# Mutations in a nanobody against a helical repeat protein

This site posed a problem of mixed chemistry: leucine and isoleucine side chains lay on a helical surface among polar and charged groups. A binder had to cover the hydrocarbon without leaving those neighbours cut off from water and unpaired. The target was a tetratricopeptide repeat protein from Candidatus Microthrix sp., possibly a single domain of it.

Target sequence: TPDAVRAHSVSLNKIGDVYRAQGDWTQAEAAYQSSLNIRERLAEQLGTPEALRDHSISLNKLSELQDLVEPGS

Starting nanobody (VHH): EVQLVESGGGLVQAGGSLRLSCAASGFSIINSFPTWYRQAPGKEREWVAAIDIVGTTYYADSVKGRFTISRDNSKNTVYLQMNSLKPEDTAVYYCNVDDLRYGDYPVEYWGQGTQVTVSS

The predicted pose of the binder on its target:
């Protein structure tokens, strides 16, 4: 269901947060990208403001991580 | 203190244009998800437009092609340009901004609303 699919994307963001706290940028990026891919599909399927906001949260996670790896980009 | 202040509403004839502004203070909109909602009397609130962190815009079907959401991060302000206005666009328009720095549990802020009235 869309709720189960969303819950999976939330878990992936939490996994990414753990890797980020450990300094494992590669695994953090992979987890966040997996969550983003799910949310892109949900946003296309549902078109709701909630799905669009979730998509933007995952975009923000990747943006914040990129700033840690390569500040100023 | 966090504040969202909408402005730019008013009375306009059908076919006219208005530009709404939502000025944020007390936080930065850079890492945020701004959305416009509207609510006509006796009706449920409906979302109108959203803009994501990378600038991609989204619209409800009822306003596509007529309304444009934008943001100016340097002025900490979100805009809604409303063209080709119709009487059914009459509503109180609300700025809603989710602060995304808190992950999947964002902090949500609302403005006080600005009245838009479109006369025939």
């Amino acid at each position: 269901t869309p709720d189960a699919v969303r819950a999976h994307s939330v878990s992936l963001n939490k996994i990414g947060d753990v890797y980020r706290a450990q300094g494992d940028w590669t695994q953090a990026e992979a987890a966040y990208q997996s969550s983003l891919n799910i949310r892109e599909r949900l946003a296309e399927q549902l078109g709701t403001p909630e799905a669009l906001r979730d998509h933007s949260i995952s975009l923000n996670k990747l943006s914040e991580l990129q700033d840690l790896v390569e500040p100023g980009s | 203190e966090v504040q969202l202040v909408e402005s730019g509403g008013g009375l306009v004839q059908a076919g006219g244009s208005l530009r709404l502004s939502c000025a944020a203070s007390g936080f930065s909109i850079i890492n945020s998800f701004p959305t416009w909602y509207r609510q006509a009397p006796g009706k449920e609130r409906e979302w109108v437009a959203a803009i994501d962190i990378v600038g991609t815009t989204y619209y409800a079907d009822s306003v596509k092609g007529r309304f444009t959401i934008s943001r100016d991060n340097s002025k900490n302000t979100v805009y809604l340009q409303m063209n080709s206005l119709k009487p059914e666009d009459t509503a109180v328009y609300y700025c809603n901004v989710d602060d995304l720095r808190y992950g999947d549990y964002p902090v949500e802020y609302w403005g006080q609303g600005t009245q838009v009235t479109v006369s025939s």

All structures were predicted, and the binding outcomes were computed from them rather than measured. Numbering runs sequentially along each chain, without an antibody scheme.

At the start, the binder's CDR1 and CDR2 loops lay along the target helix spanning L52 to N60, while framework W47 rested on target P49 and L52. CDR3 covered target R53 and I57 and reached across to V10, N13 and R39. Each design was made from the running best and compared with it.

## F33→V

F33→V in CDR1 greatly reduced predicted binding. The phenylalanine had rested against target L52, R53 and S56, and with valine the binder could not be placed reliably. A short, branched side chain probably could not cover the same surface.

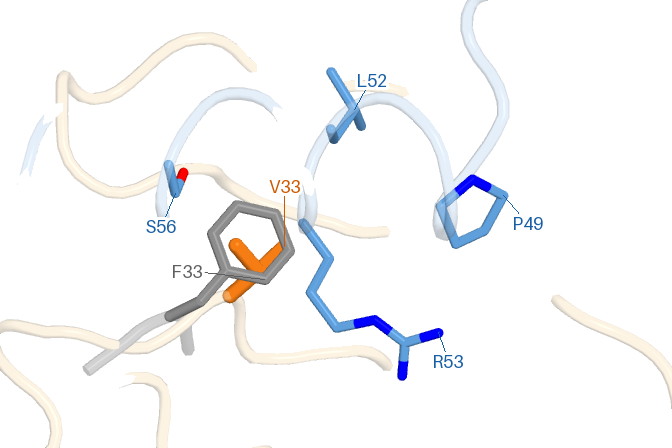
F33→V beside target P49, L52, R53 and S56, with the old side chain gray, the new one orange and target residues blue. Each close-up shows one of several predicted models, with close polar atoms joined by dashes; the discussion ignores those that don't recur across predictions.

## F33→S

With F33→S, predicted affinity was lower. Serine put a small hydroxyl group in place of the ring over target L52, R53 and S56, and no dependable complex emerged. Lost nonpolar packing was the likely cost.

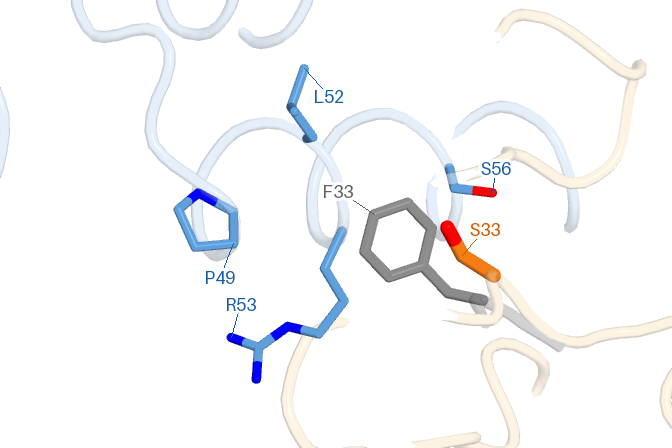
F33→S laid onto the earlier pose, near target L52, R53 and S56.

## V54→F

V54→F in CDR2 gave a large predicted loss. Valine had touched target L59, whereas the mutant's placement was uncertain. The larger ring may have been hard to accommodate in the loop as it then stood.

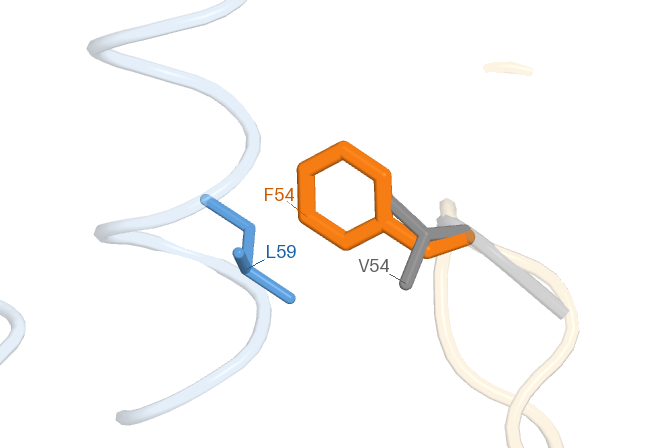
V54→F overlaid on the earlier pose beside target L59.

## F33→L + I53→S + D104→E

F33→L + I53→S + D104→E was predicted to weaken binding sharply. Besides removing the CDR1 ring, it shrank the CDR2 side chain against target L59 and N60 and lengthened the CDR3 acid paired with target R39. The binding mode was unresolved, and the loss could not be assigned to one mutation.

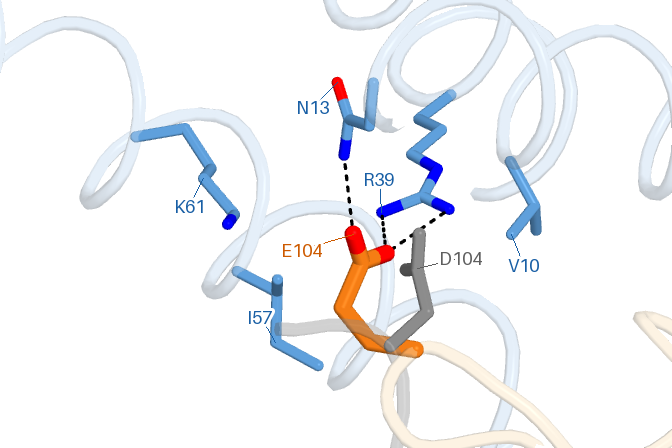
D104→E with target V10, N13 and R39.

## F33→L

F33→L alone reduced predicted binding. Leucine kept a hydrophobic side chain where the ring had met target L52, R53 and S56, yet gave no reliable complex. Hydrophobicity alone apparently did not replace the flat aromatic shape.

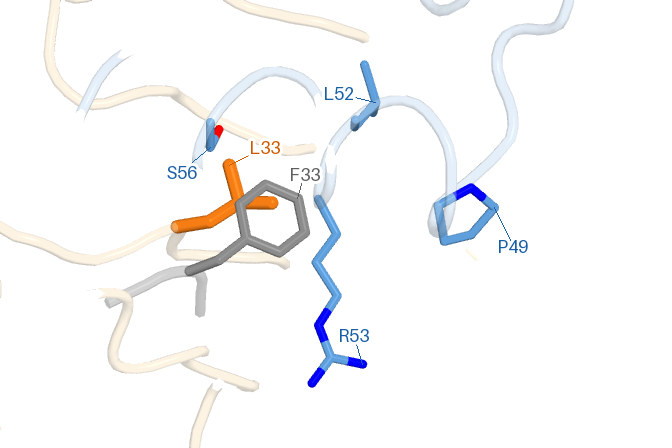
F33→L beside target L52, R53 and S56.

## I53→M + Y58→I + L100→S

Predicted affinity fell with I53→M + Y58→I + L100→S. In CDR2, I53 had contacted target L59 and N60, and Y58 target L52, while CDR3's L100 had covered target S56, I57 and N60. Disturbed packing was a plausible cause, though the new contacts could not be established.

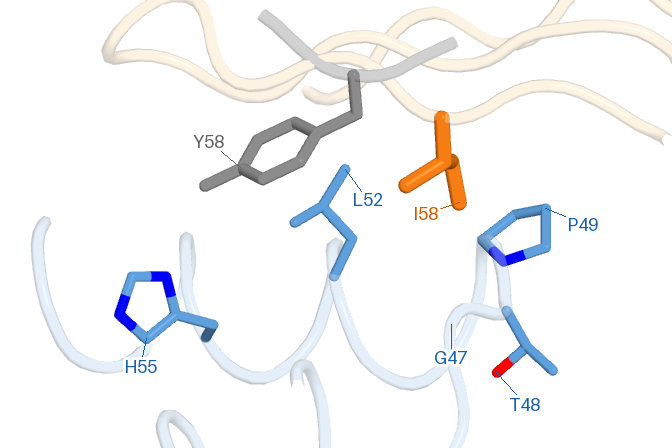
Y58→I near target P49, L52 and H55.

## F33→L + D52→W + L100→A

F33→L + D52→W + L100→A produced a large predicted loss. Binder F33 and L100 had both lain against the target helix and became smaller, while CDR2's D52, which had only grazed target H55, S56 and L59, became bulky. No trustworthy arrangement resulted. F33→L was unfavorable alone, but the other effects were not separated.

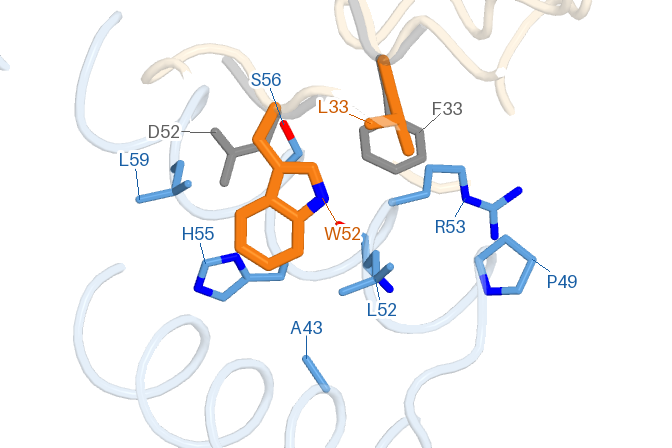
F33→L + D52→W laid onto the earlier pose, with target L52, R53, H55, S56 and L59.

## N31→Q + G103→D + D104→P

Predicted binding was reduced by N31→Q + G103→D + D104→P. CDR1's N31 had hydrogen-bonded to target N60, and CDR3's G103 had skimmed target I57 and K61. Proline removed the carboxylate that engaged target N13 and R39. An acid next door may have been a poor substitute, but the complex was too uncertain to tell.

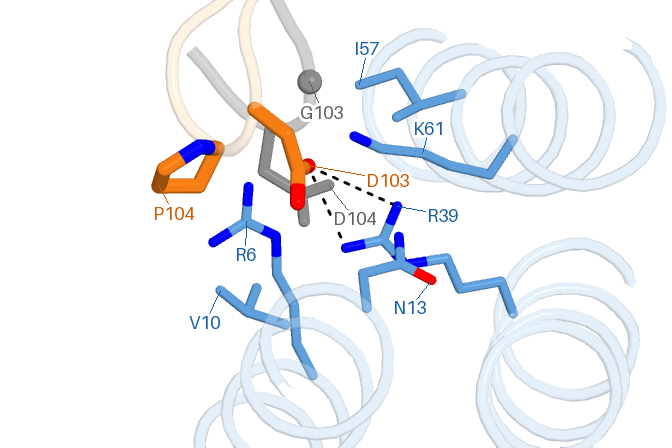
G103→D + D104→P with target V10, N13, R39, I57 and K61.

## F33→W

F33→W left predicted affinity much lower. Tryptophan preserved aromatic character at the position facing target L52, R53 and S56, but the binder had no well-defined placement. Since smaller residues had also lost ground, this patch seemed to suit phenylalanine's size and shape.

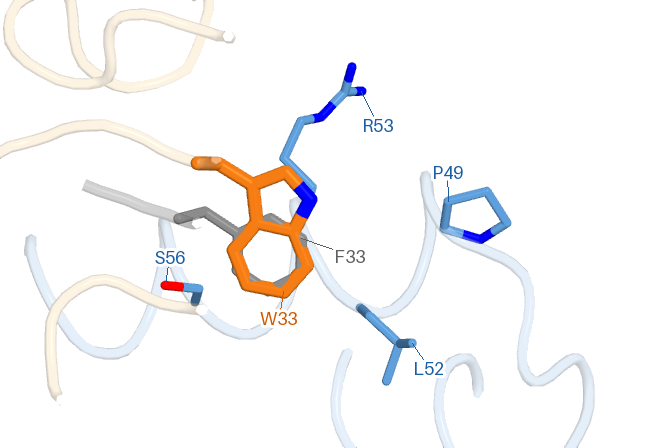
F33→W beside target L52, R53 and S56.

## I53→L

I53→L in CDR2 was predicted to weaken binding greatly. Isoleucine had packed against target L59 and N60 while its backbone hydrogen-bonded to target S56. The mutant yielded no credible complex, suggesting that even moving a side-chain branch could disturb this fit.

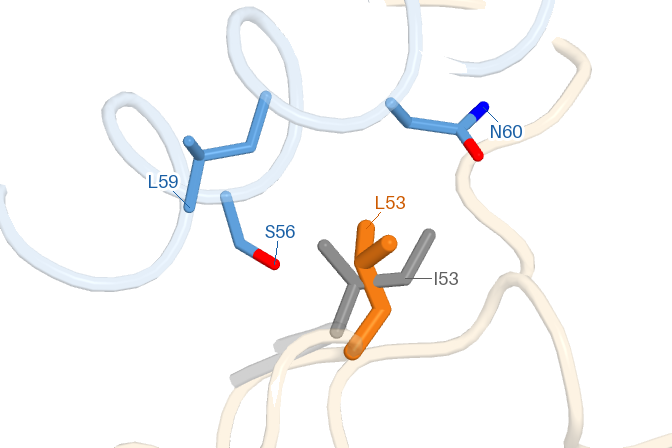
I53→L overlaid on the earlier pose, with target S56, L59 and N60.

## N31→R + D52→G + Y58→H

N31→R + D52→G + Y58→H improved predicted binding and became the running best. In CDR1, R31 kept asparagine's hydrogen bond and packing with target N60. It also hydrogen-bonded to target S63, lay against E64 and formed a salt bridge with D67, so its length and positive charge appeared to suit this acidic stretch.

In CDR2, G52 only brushed target S56, H58 retained tyrosine's contact with target L52, and I53 gained packing against target S56. Arginine offered the most visible explanation, but no design isolated its contribution.

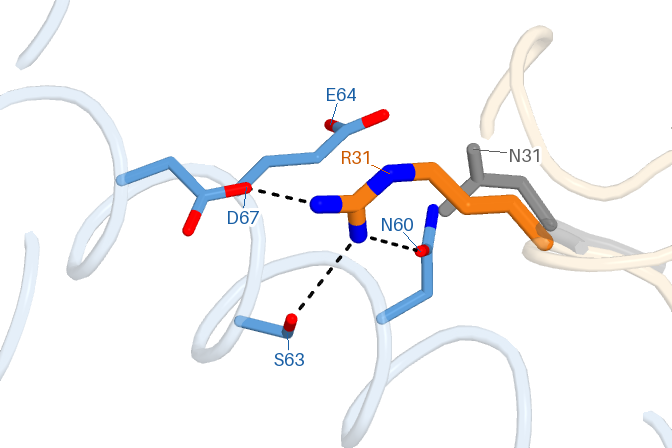
N31→R with target N60, S63, E64 and D67.

## V54→I + D98→L + Y105→I

A large predicted loss followed V54→I + D98→L + Y105→I. Binder V54 had contacted target L59; in CDR3, D98 had formed a salt bridge with target R53, and Y105 had scarcely reached target K14. Leucine could not keep that charge pair, but without a reliable structure the cause remained open.

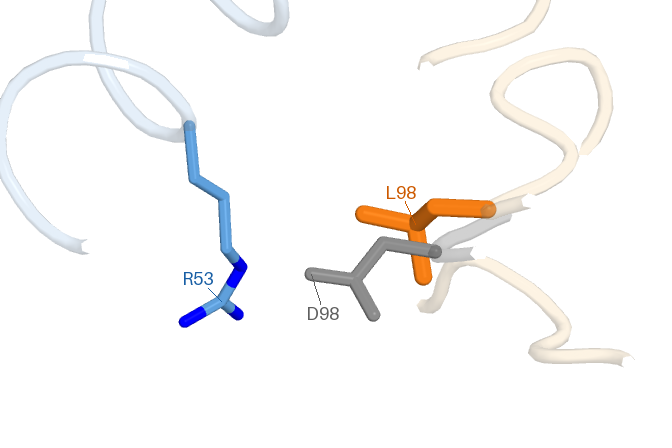
D98→L beside target R53.

## V54→F with R31, G52 and H58

On this background, V54→F gave a large predicted gain and was carried forward. Phenylalanine lay against target L59, as valine had, and framework W47 regained contact with target L52.

The same mutation had been strongly unfavorable in the starting design. Nearby G52 may have given CDR2 the room or flexibility to seat a larger hydrophobic group, although R31 and H58 also distinguished the two backgrounds.

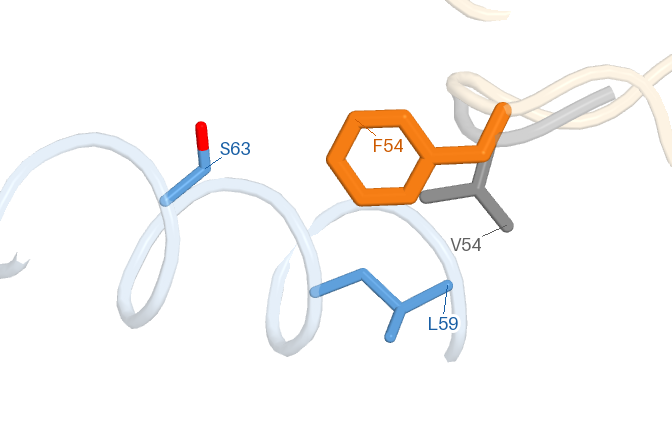
V54→F with target L59 and S63.

## D104→M

D104→M in CDR3 lowered predicted affinity greatly. Aspartate had touched target V10, hydrogen-bonded to N13 and formed a salt bridge with R39; the mutant could not be positioned with confidence. Those polar interactions probably outweighed any repulsion from nearby target D54.

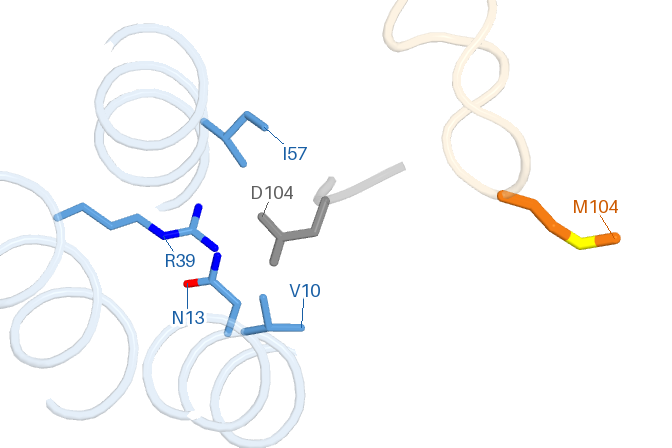
D104→M laid onto the earlier pose, near target V10, N13 and R39.

## F33→M

Predicted binding dropped steeply with F33→M. Methionine kept the ring's contacts with target L52 and R53 and added S56. Elsewhere, however, binder I53 lost its backbone hydrogen bond and packing with target S56, and binder D104 lost contact with target V10. The ring may therefore have helped position the wider interface.

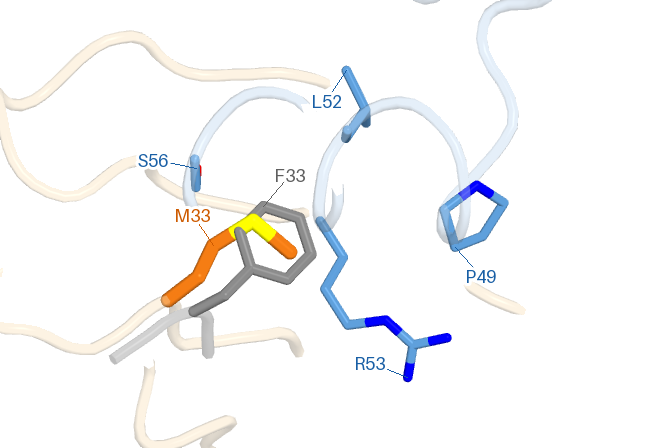
F33→M beside target L52, R53 and S56.

## D98→A

D98→A in CDR3 was predicted to strengthen binding and joined the running best. Alanine still touched target R53, and although aspartate's salt bridge disappeared, binder E108 formed one with the same arginine. Removing one acid possibly let the arginine pair with a better-placed one.

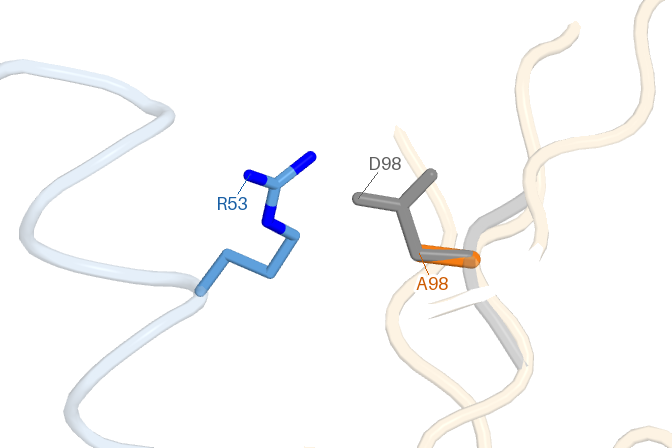
D98→A beside target R53.

## F33→E + A98→Y + L100→V

F33→E + A98→Y + L100→V sharply reduced predicted binding. It put a charge where the ring had met target L52 and R53, added bulk beside R53, and shortened the leucine covering target S56, I57 and N60. Any of these could have contributed, and no clear binding mode remained.

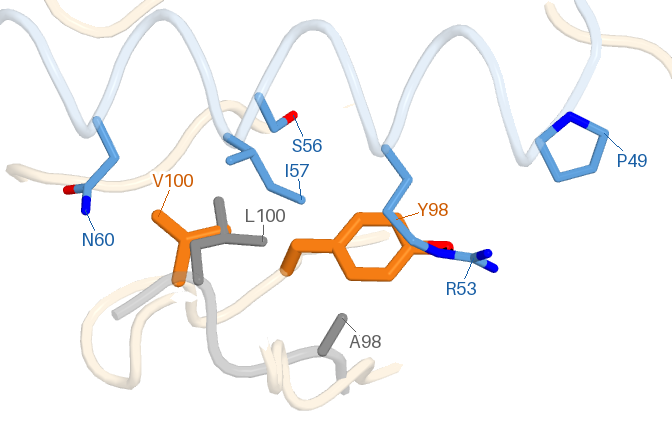
A98→Y + L100→V with target R53, S56, I57 and N60.

## G103→I

With G103→I in CDR3, predicted affinity was far lower. Glycine had lightly touched target I57 and K61, and isoleucine made only glancing contact with target D17 and K61. Meanwhile, binder I53 lost its backbone hydrogen bond and packing with target S56. Replacing the flexible glycine may have shifted how the nanobody sat.

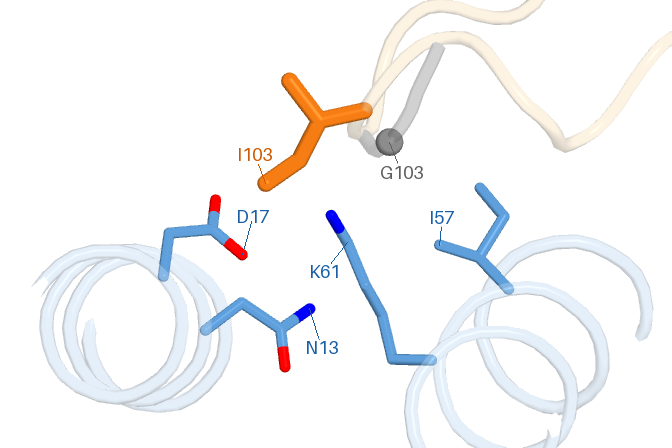
G103→I near target D17, I57 and K61.

## F33→W + H58→M + P106→Q

F33→W + H58→M + P106→Q brought a large predicted loss. Binder F33 and H58 had shared target L52, and CDR3's P106 had rested on target R53 and I57. The new contacts were indeterminate. Tryptophan had been costly alone in the starting design, so this result said little about the other mutations.

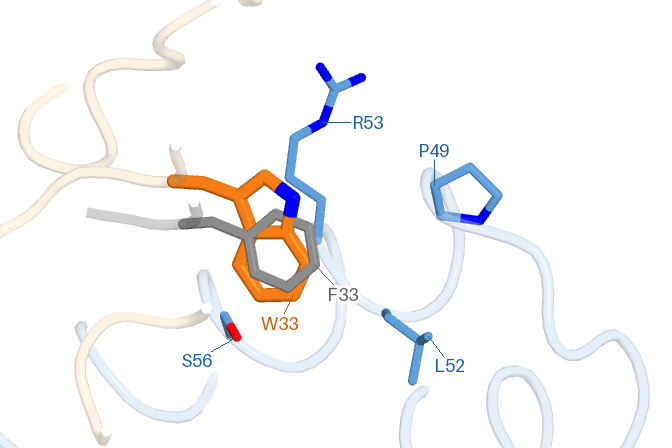
F33→W with target P49, L52, R53 and S56.

## The resulting design and the target's preferences

The overall best carried N31→R + D52→G + V54→F + Y58→H + D98→A. Its predicted binding was greatly improved over the start, and its interface was modelled with confidence.

Final sequence: EVQLVESGGGLVQAGGSLRLSCAASGFSIIRSFPTWYRQAPGKEREWVAAIGIFGTTHYADSVKGRFTISRDNSKNTVYLQMNSLKPEDTAVYYCNVADLRYGDYPVEYWGQGTQVTVSS

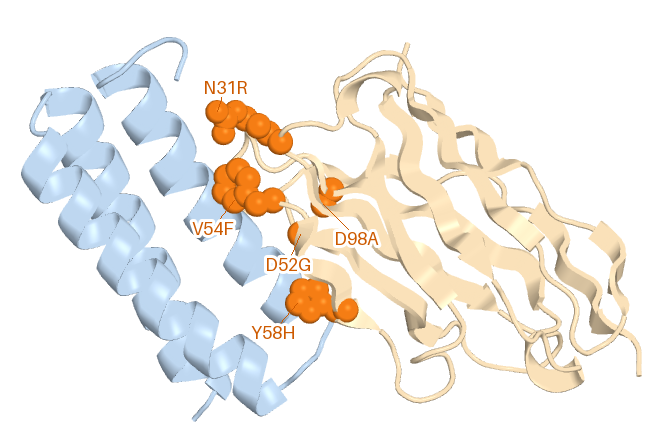
The whole final complex, with the target pale blue, the binder pale orange and side chains that differ from the start as orange spheres.

The predictions favored a closely fitted hydrophobic centre: binder F33 over target L52 and R53, and binder I53 against target S56, L59 and N60, with its backbone hydrogen bond intact. Binder F54 suited target L59 only once R31, G52 and H58 were present. Binder W47, H58, L100 and P106 completed the packing, though none was tested alone.

Around that centre, the favored design matched the target's charges, with binder R31 reaching target D67, D104 engaging target N13 and R39, and E108 pairing with target R53 alongside a small residue at binder position 98. The predictions argued against replacing binder F33, changing the branching of I53, adding bulk at G103 or exchanging the D104 acid for a hydrophobic side chain.